Interviewer: The target is a nuclear transport factor 2 family protein from Actinomycetes: MTDRSAVEDLANRYSLAYDTADLDGIEAAFTEDATFSMKIAGNDPMSFGPRAAIMDLMRNSLSSQTDQRRHVNSNLIVEGTEDGVTRTKHYLTLLATEDGQISLLSAGLYSAEIVEEGGTLRFRKLHLDLDKAY

The starting binder is a nanobody: EVQLLESGGGLVQPGGSLRLSCAASGRPISRFTMAWFRQAPGKERELVSEISRKGNIEYADSVKGRFTISRDNSKNTLYLQMNSLKPEDTAVYYCNADRVDYLDVANYWGQGTLVTVSS

Backbone model:
């Protein structure tokens, strides 16, 4: 049975890595064959994979952004583990600070498939449903 | 949904100057890498200049020293100052707004404005 605390730690380490521009930390959160996908209200769904393509997206996003982001994870549900794959859901509250102003940038729902590799948990699939394009 | 509207094109003599404008609506241009592209008859569309969200600027070698990109976020408008124009600068010039953010991947184009440099 996959430890709930370890699942929470994976999600929080991923979010902290992005928020602190820690590219190695972002990369470590994914399996080599991982996919990251998103559906933003009003837009076509998008998917990125494998990990190298996810890292290209994250690198480009971080290099172009002008704000400090806080990905606040909450409401974790561990739905179960089957054939070594743990499926989870959790909420995202996304804040941004720019020019001394804190704003609510968006909110969403993460859905994930998590596997263990070498004693650590990693995302094999991470999907984000965003309520609003910002 | 961003709408981009270019203006300022026209007929000009070699050595002359033009200032192109790209008025944006729908979303702030501060959220995008903004760029000018051009397409001469029978040629592929090529990058002329771009300005990143952080303000990093890039120019094609063929226009360095002659063209200056700038933007005014308060007017939501991108500019291209074109000096020392040459016949080879003749093209339709397009405004582009591009965004690669893990939260939003978007790309928008204007309809273009014609610049003709007649010898």

How does it sit?

Designer: All structures and binding outcomes here are computed, not measured. Numbering is sequential along each chain, with no antibody scheme.

The binder's CDR3 loop supplies most contacts. Its Y102 nestles among target Y18, F36, L57, M58 and H71, its L103 meets target L94, L130 and the terminal Y134, and its D101 forms a salt bridge with target R69. CDR1 also reaches Y134, while CDR2 hydrogen-bonds to the target helix at S63 and S64.

Interviewer: What do R31→K in CDR1 and V100→P and D104→N in CDR3 do?

Designer: That candidate ranks lower than the start. Binder R31 originally touches target Y134, and binder V100 meets target N60. Proline may constrain the loop, but no reliable pose emerges to confirm that.

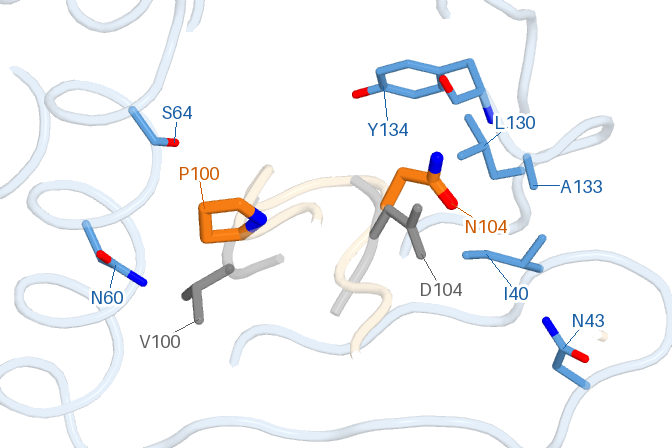
V100→P and D104→N near target I40, N60 and Y134, with old side chains gray, new ones orange and target residues blue. Only one of the repeated predictions is pictured each time, with dashes for its possible hydrogen bonds; the discussion ignores those that don't recur across predictions.

Interviewer: And D104→E with V105→A?

Designer: The pair scores below the start. Alanine may give up the valine's contact with target M46, though the new placement is uncertain.

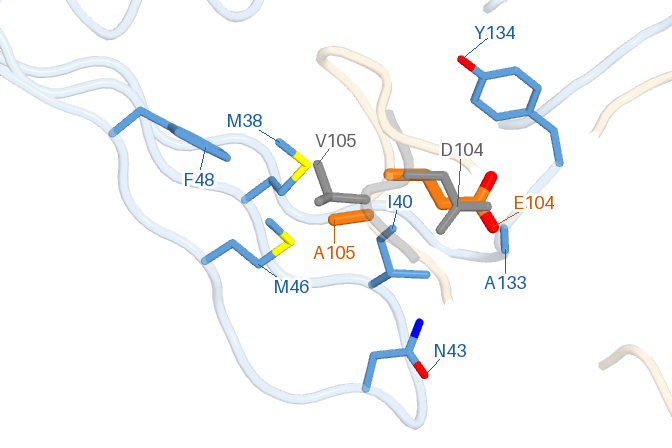
V105→A and D104→E beside target M38, I40 and M46.

Interviewer: How about R99→N, Y102→V and D104→L?

Designer: Together they are predicted to be harmful. They remove the arginine bonded to target Y134 and the tyrosine bonded to target H71. Without a dependable pose, I cannot single out a cause.

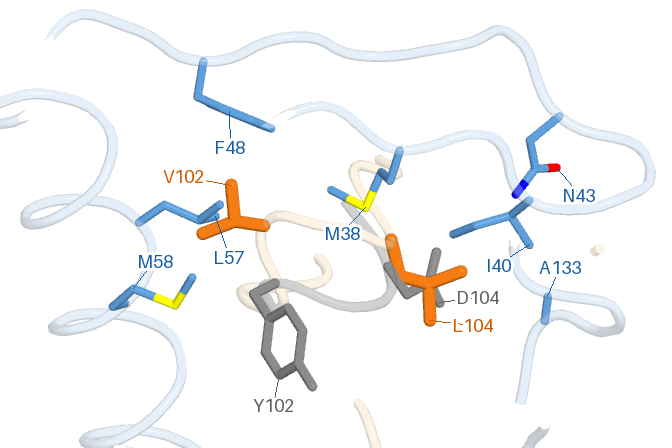
Y102→V and D104→L laid onto the earlier pose, near target I40, L57 and M58.

Interviewer: What about Y102→S alone?

Designer: It ranks higher and becomes the current lead. Serine gives up target F36, L57 and H71 but keeps Y18, M58 and the backbone hydrogen bond to S61. Binder L103 shifts from target L94 and L130 to L128, and binder D101 and D104 settle against target Y134. The smaller side chain may let the loop seat differently.

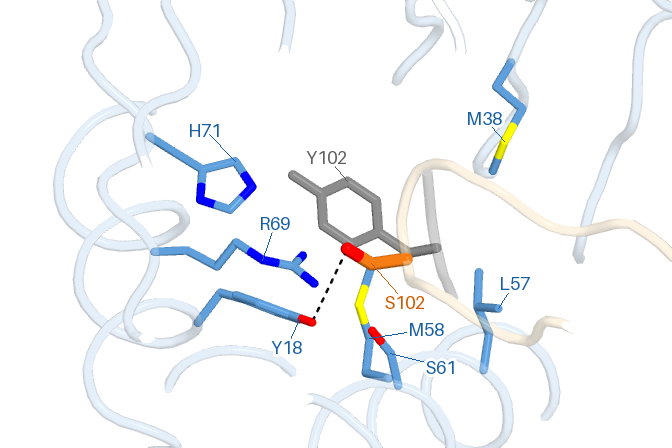
Y102→S among target Y18, M58, S61 and H71.

Interviewer: From there, R31→H, R99→V and L103→V?

Designer: This candidate is inferior by the score. Binder H31 touches target Y134 without arginine's hydrogen bond, V99 has no lasting contact, and V103 trades target L128 and Y134 for L94 and L130. Binder R27 gains a hydrogen bond to Y134, but D101 loses its own. A looser hold on that tyrosine may be the cost.

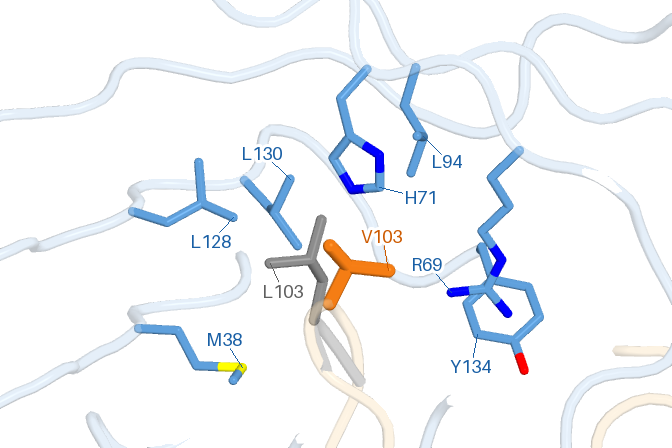
L103→V near target L94, L128, L130 and Y134.

Interviewer: What of R53→L in CDR2, with R99→Q and D104→E?

Designer: They score far below the current lead. Binder R53 only grazes target S64, whereas R99 and D104 rest against target Y134. Disturbing those two may matter more, but the candidate cannot be placed reliably.

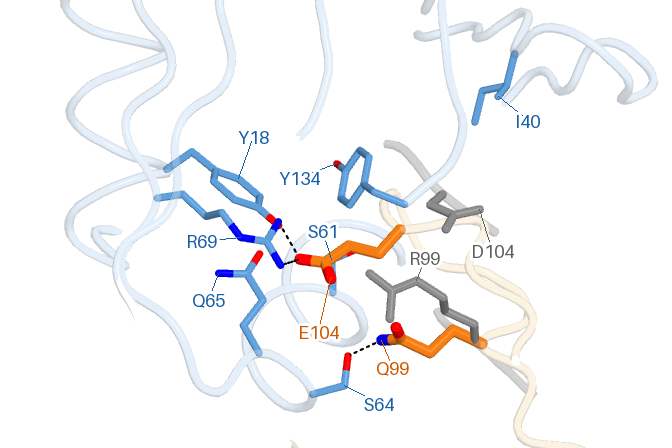
D104→E and R99→Q near target I40, R69 and Y134.

Interviewer: And D101→E by itself?

Designer: It is predicted to be very harmful. Aspartate pairs with target R69 and hydrogen-bonds to target Y134. Glutamate keeps the charge yet yields no trustworthy pose, suggesting that one extra carbon spoils the geometry.

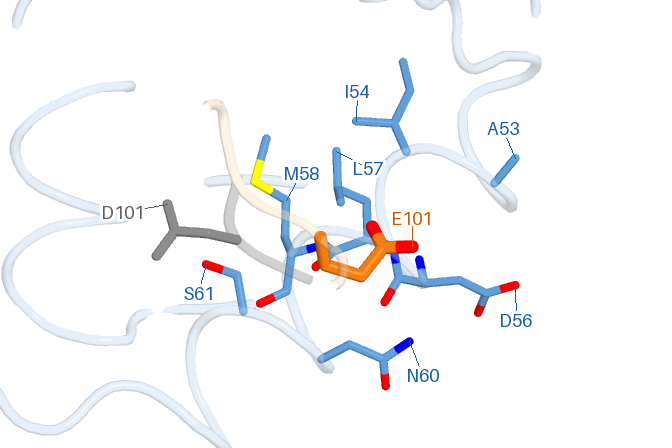
D101→E laid onto the earlier pose, with target L57, N60 and S61.

Interviewer: What happens with R27→K in CDR1 and S102→D?

Designer: The pair ranks about level, so the current lead stays. Binder position 27 only brushes the target either way. D102 keeps serine's contacts, adding a salt bridge to target R69 and a hydrogen bond to target H71. The contacts don't explain why this brings no gain.

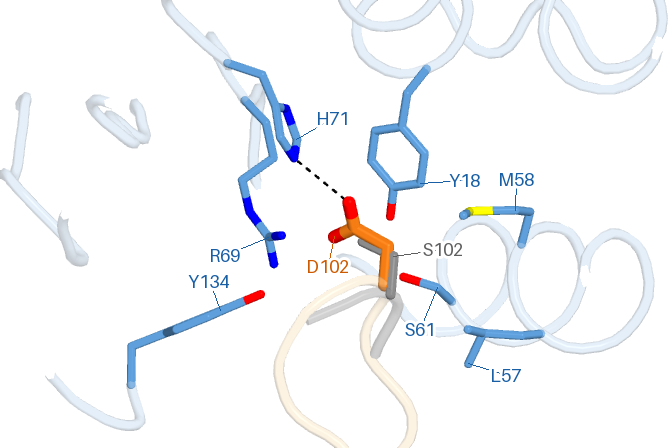
S102→D beside target Y18, R69 and H71.

Interviewer: And R27→K with D101→Y?

Designer: That ranks far lower, with no convincing pose. Since K27 also appears in the level candidate, suspicion falls on the bulky, neutral tyrosine, which cannot form aspartate's salt bridge with target R69.

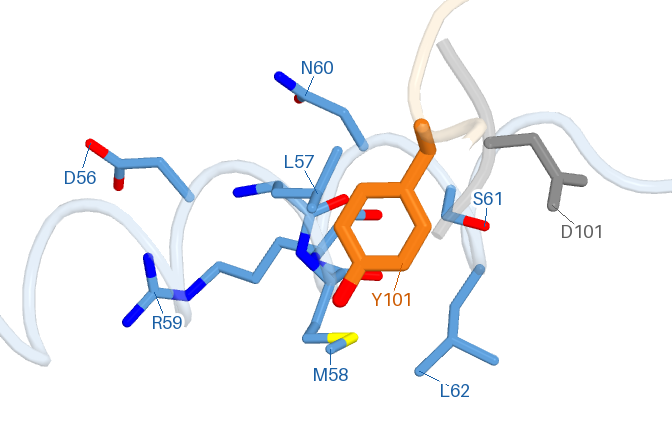
D101→Y laid onto the earlier pose, with target L57, N60 and S61.

Interviewer: How do S102→E and L103→F fare?

Designer: They are superior by the score, and both carry forward. Binder E102 loses target M58 but pairs with R69 and hydrogen-bonds to H71. Binder F103 keeps target L128 and Y134 and adds F36, H71, L92, L94 and L130. Its ring plausibly fills this largely hydrophobic, strand-lined pocket better than leucine, although the two replacements share the credit.

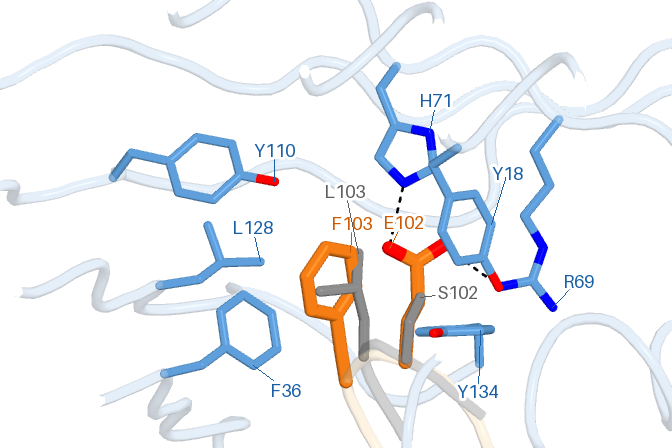
L103→F and S102→E among target F36, R69, H71 and L128.

Interviewer: What does D101→G do there?

Designer: It scores far below the current lead, and its placement is unresolved. Glycine removes the side chain linking target R69 and Y134 and may loosen the loop. Alongside glutamate and tyrosine, it suggests that both charge and length matter here.

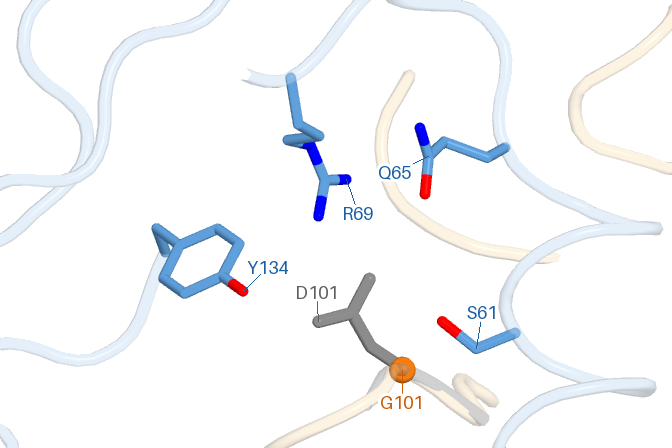
D101→G near target S61, Q65, R69 and Y134.

Interviewer: And R27→N, R99→G and F103→A?

Designer: The combination is predicted to be very harmful. Alanine removes the ring from the pocket, and glycine removes the arginine bonded to the backbone of target Y134. Either could matter, but there is no credible pose to inspect.

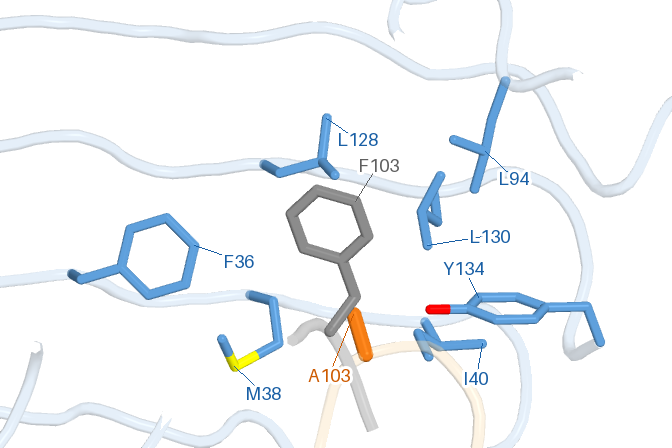
F103→A laid onto the earlier pose, near target F36, L94 and L128.

Interviewer: What about R31→K, R53→T and D104→F?

Designer: This candidate scores above the current lead and takes its place. Binder K31 exchanges a hydrogen bond to target Y134 for a salt bridge with target E98. T53 bonds to the backbone of target S64 instead of to T66, and removes a positive charge near target R69. F104 keeps target I40 and adds Y134, neighbors that suit an aromatic ring. Any of these may help, despite binder R99 and V105 losing some packing.

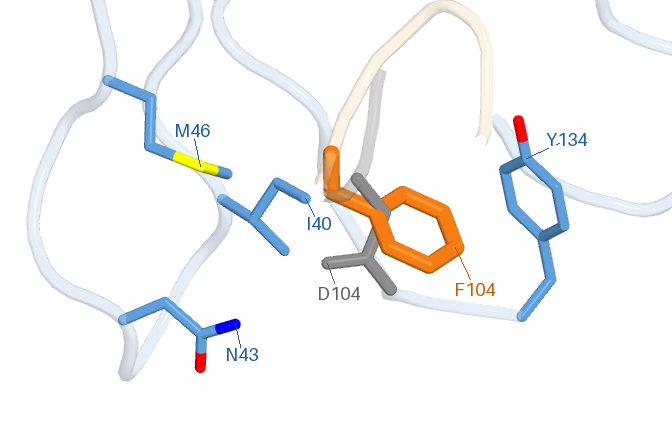
D104→F beside target I40, N43, M46 and Y134.

Interviewer: Then V100→H, F103→R and F104→G?

Designer: They rank far lower, leaving the pose undetermined. Binder V100 had touched target N60 and S64, and F104 target I40 and Y134. Removing both rings while offering a charge to the hydrophobic pocket is a likely cause.

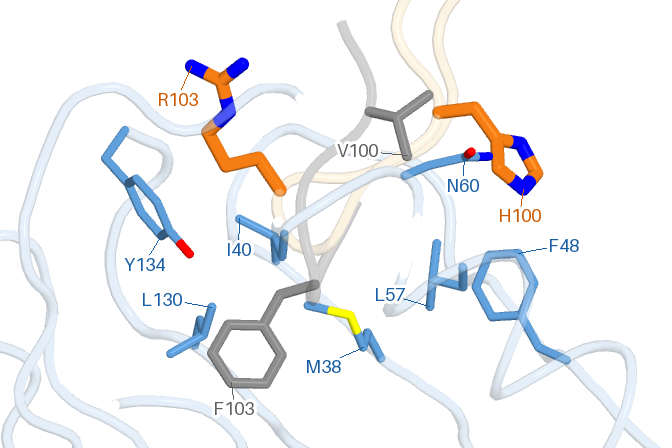
F103→R and V100→H near target M38, N60 and L130.

Interviewer: How about R27→M, K54→R and F103→E?

Designer: That set is far inferior by the score. Binder M27 still touches target Y134, and R54 keeps the bond to target S63 while adding Q65. E103 hydrogen-bonds to target H71 and Y110 but loses F36, L92 and L130, and binder E102 loses its salt bridge. The new bonds probably cannot repay burying a charge.

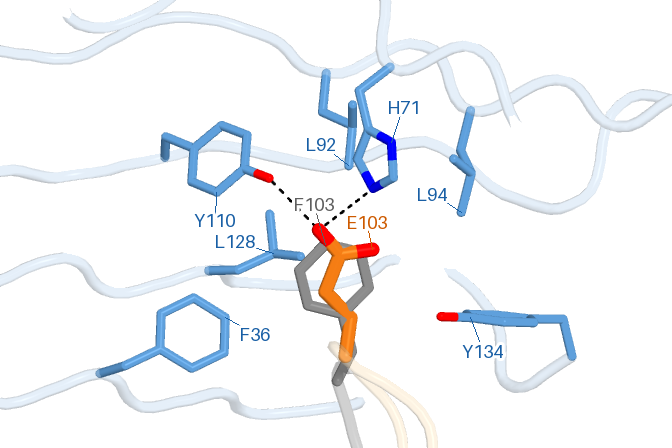
F103→E among target F36, H71, Y110 and L128.

Interviewer: And T53→R, E58→I and F103→Y?

Designer: They score below the current lead. Binder Y103 keeps the pocket contacts and adds hydrogen bonds to target H71 and Y110. However, binder R53 loses the bond to target S64, and binder K31 parts from target E98. CDR2 position 58 makes no stable contact either way. Tyrosine itself may therefore not be responsible.

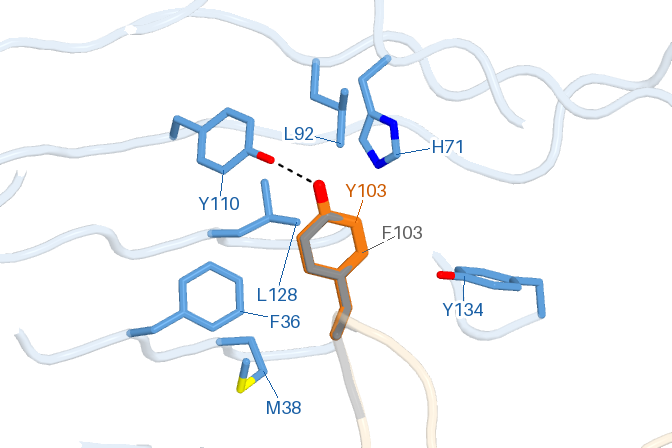
F103→Y among target F36, H71, L92 and Y110.

Interviewer: What does F103→W do alone?

Designer: It ranks far lower. Tryptophan keeps target F36, L128 and L130, but trades H71 and L92 for M38, Y110 and Y134. The larger ring seemingly cannot sit where phenylalanine does.

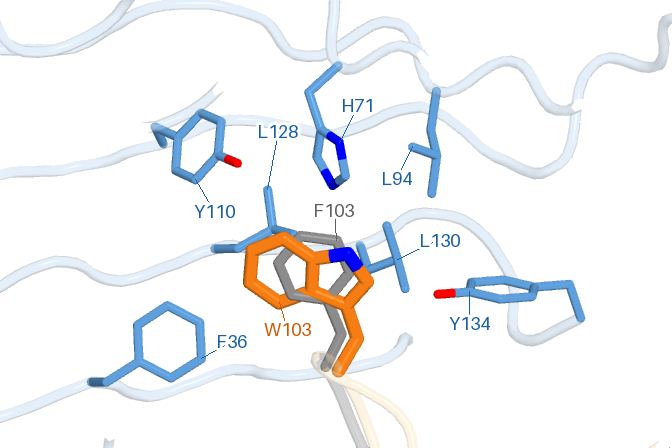
F103→W among target F36, H71, Y110 and L130.

Interviewer: Which design is best overall?

Designer: The one carrying R31→K, R53→T, Y102→E (by way of serine), L103→F and D104→F. It ranks far higher than the start, with a moderately confident predicted interface.

Its sequence is: EVQLLESGGGLVQPGGSLRLSCAASGRPISKFTMAWFRQAPGKERELVSEISTKGNIEYADSVKGRFTISRDNSKNTLYLQMNSLKPEDTAVYYCNADRVDEFFVANYWGQGTLVTVSS

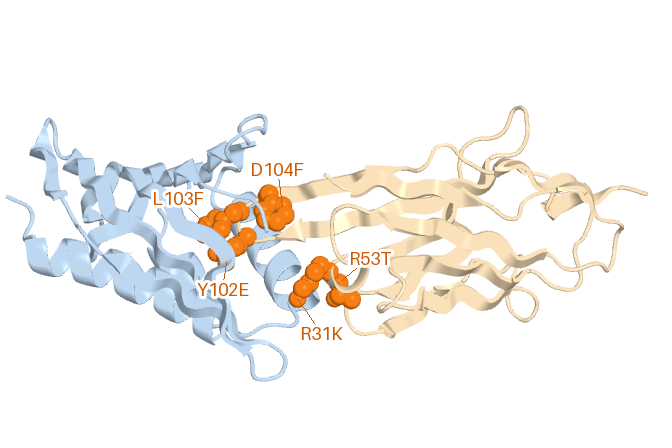
The whole final complex, with the target pale blue, the binder pale orange and side chains differing from the start as orange spheres.

Interviewer: So what does this target want from a binder?

Designer: The predictions favor a CDR3 with acids followed by aromatic rings. Binder position 101 wants aspartate, linking target R69 and Y134. At 102, glutamate reaches target R69 and H71, though serine and aspartate also serve. Phenylalanine at 103 suits the pocket of target F36, H71, L92, L128 and L130. Binder F104 against target I40 and Y134, K31 by target E98 and T53 by target S64 are favored as a group.

The predictions argue against replacing binder D101 or putting tryptophan at 103. Tiny or charged residues at 103, and replacements of R99, also look unfavorable, although they appear only alongside other changes.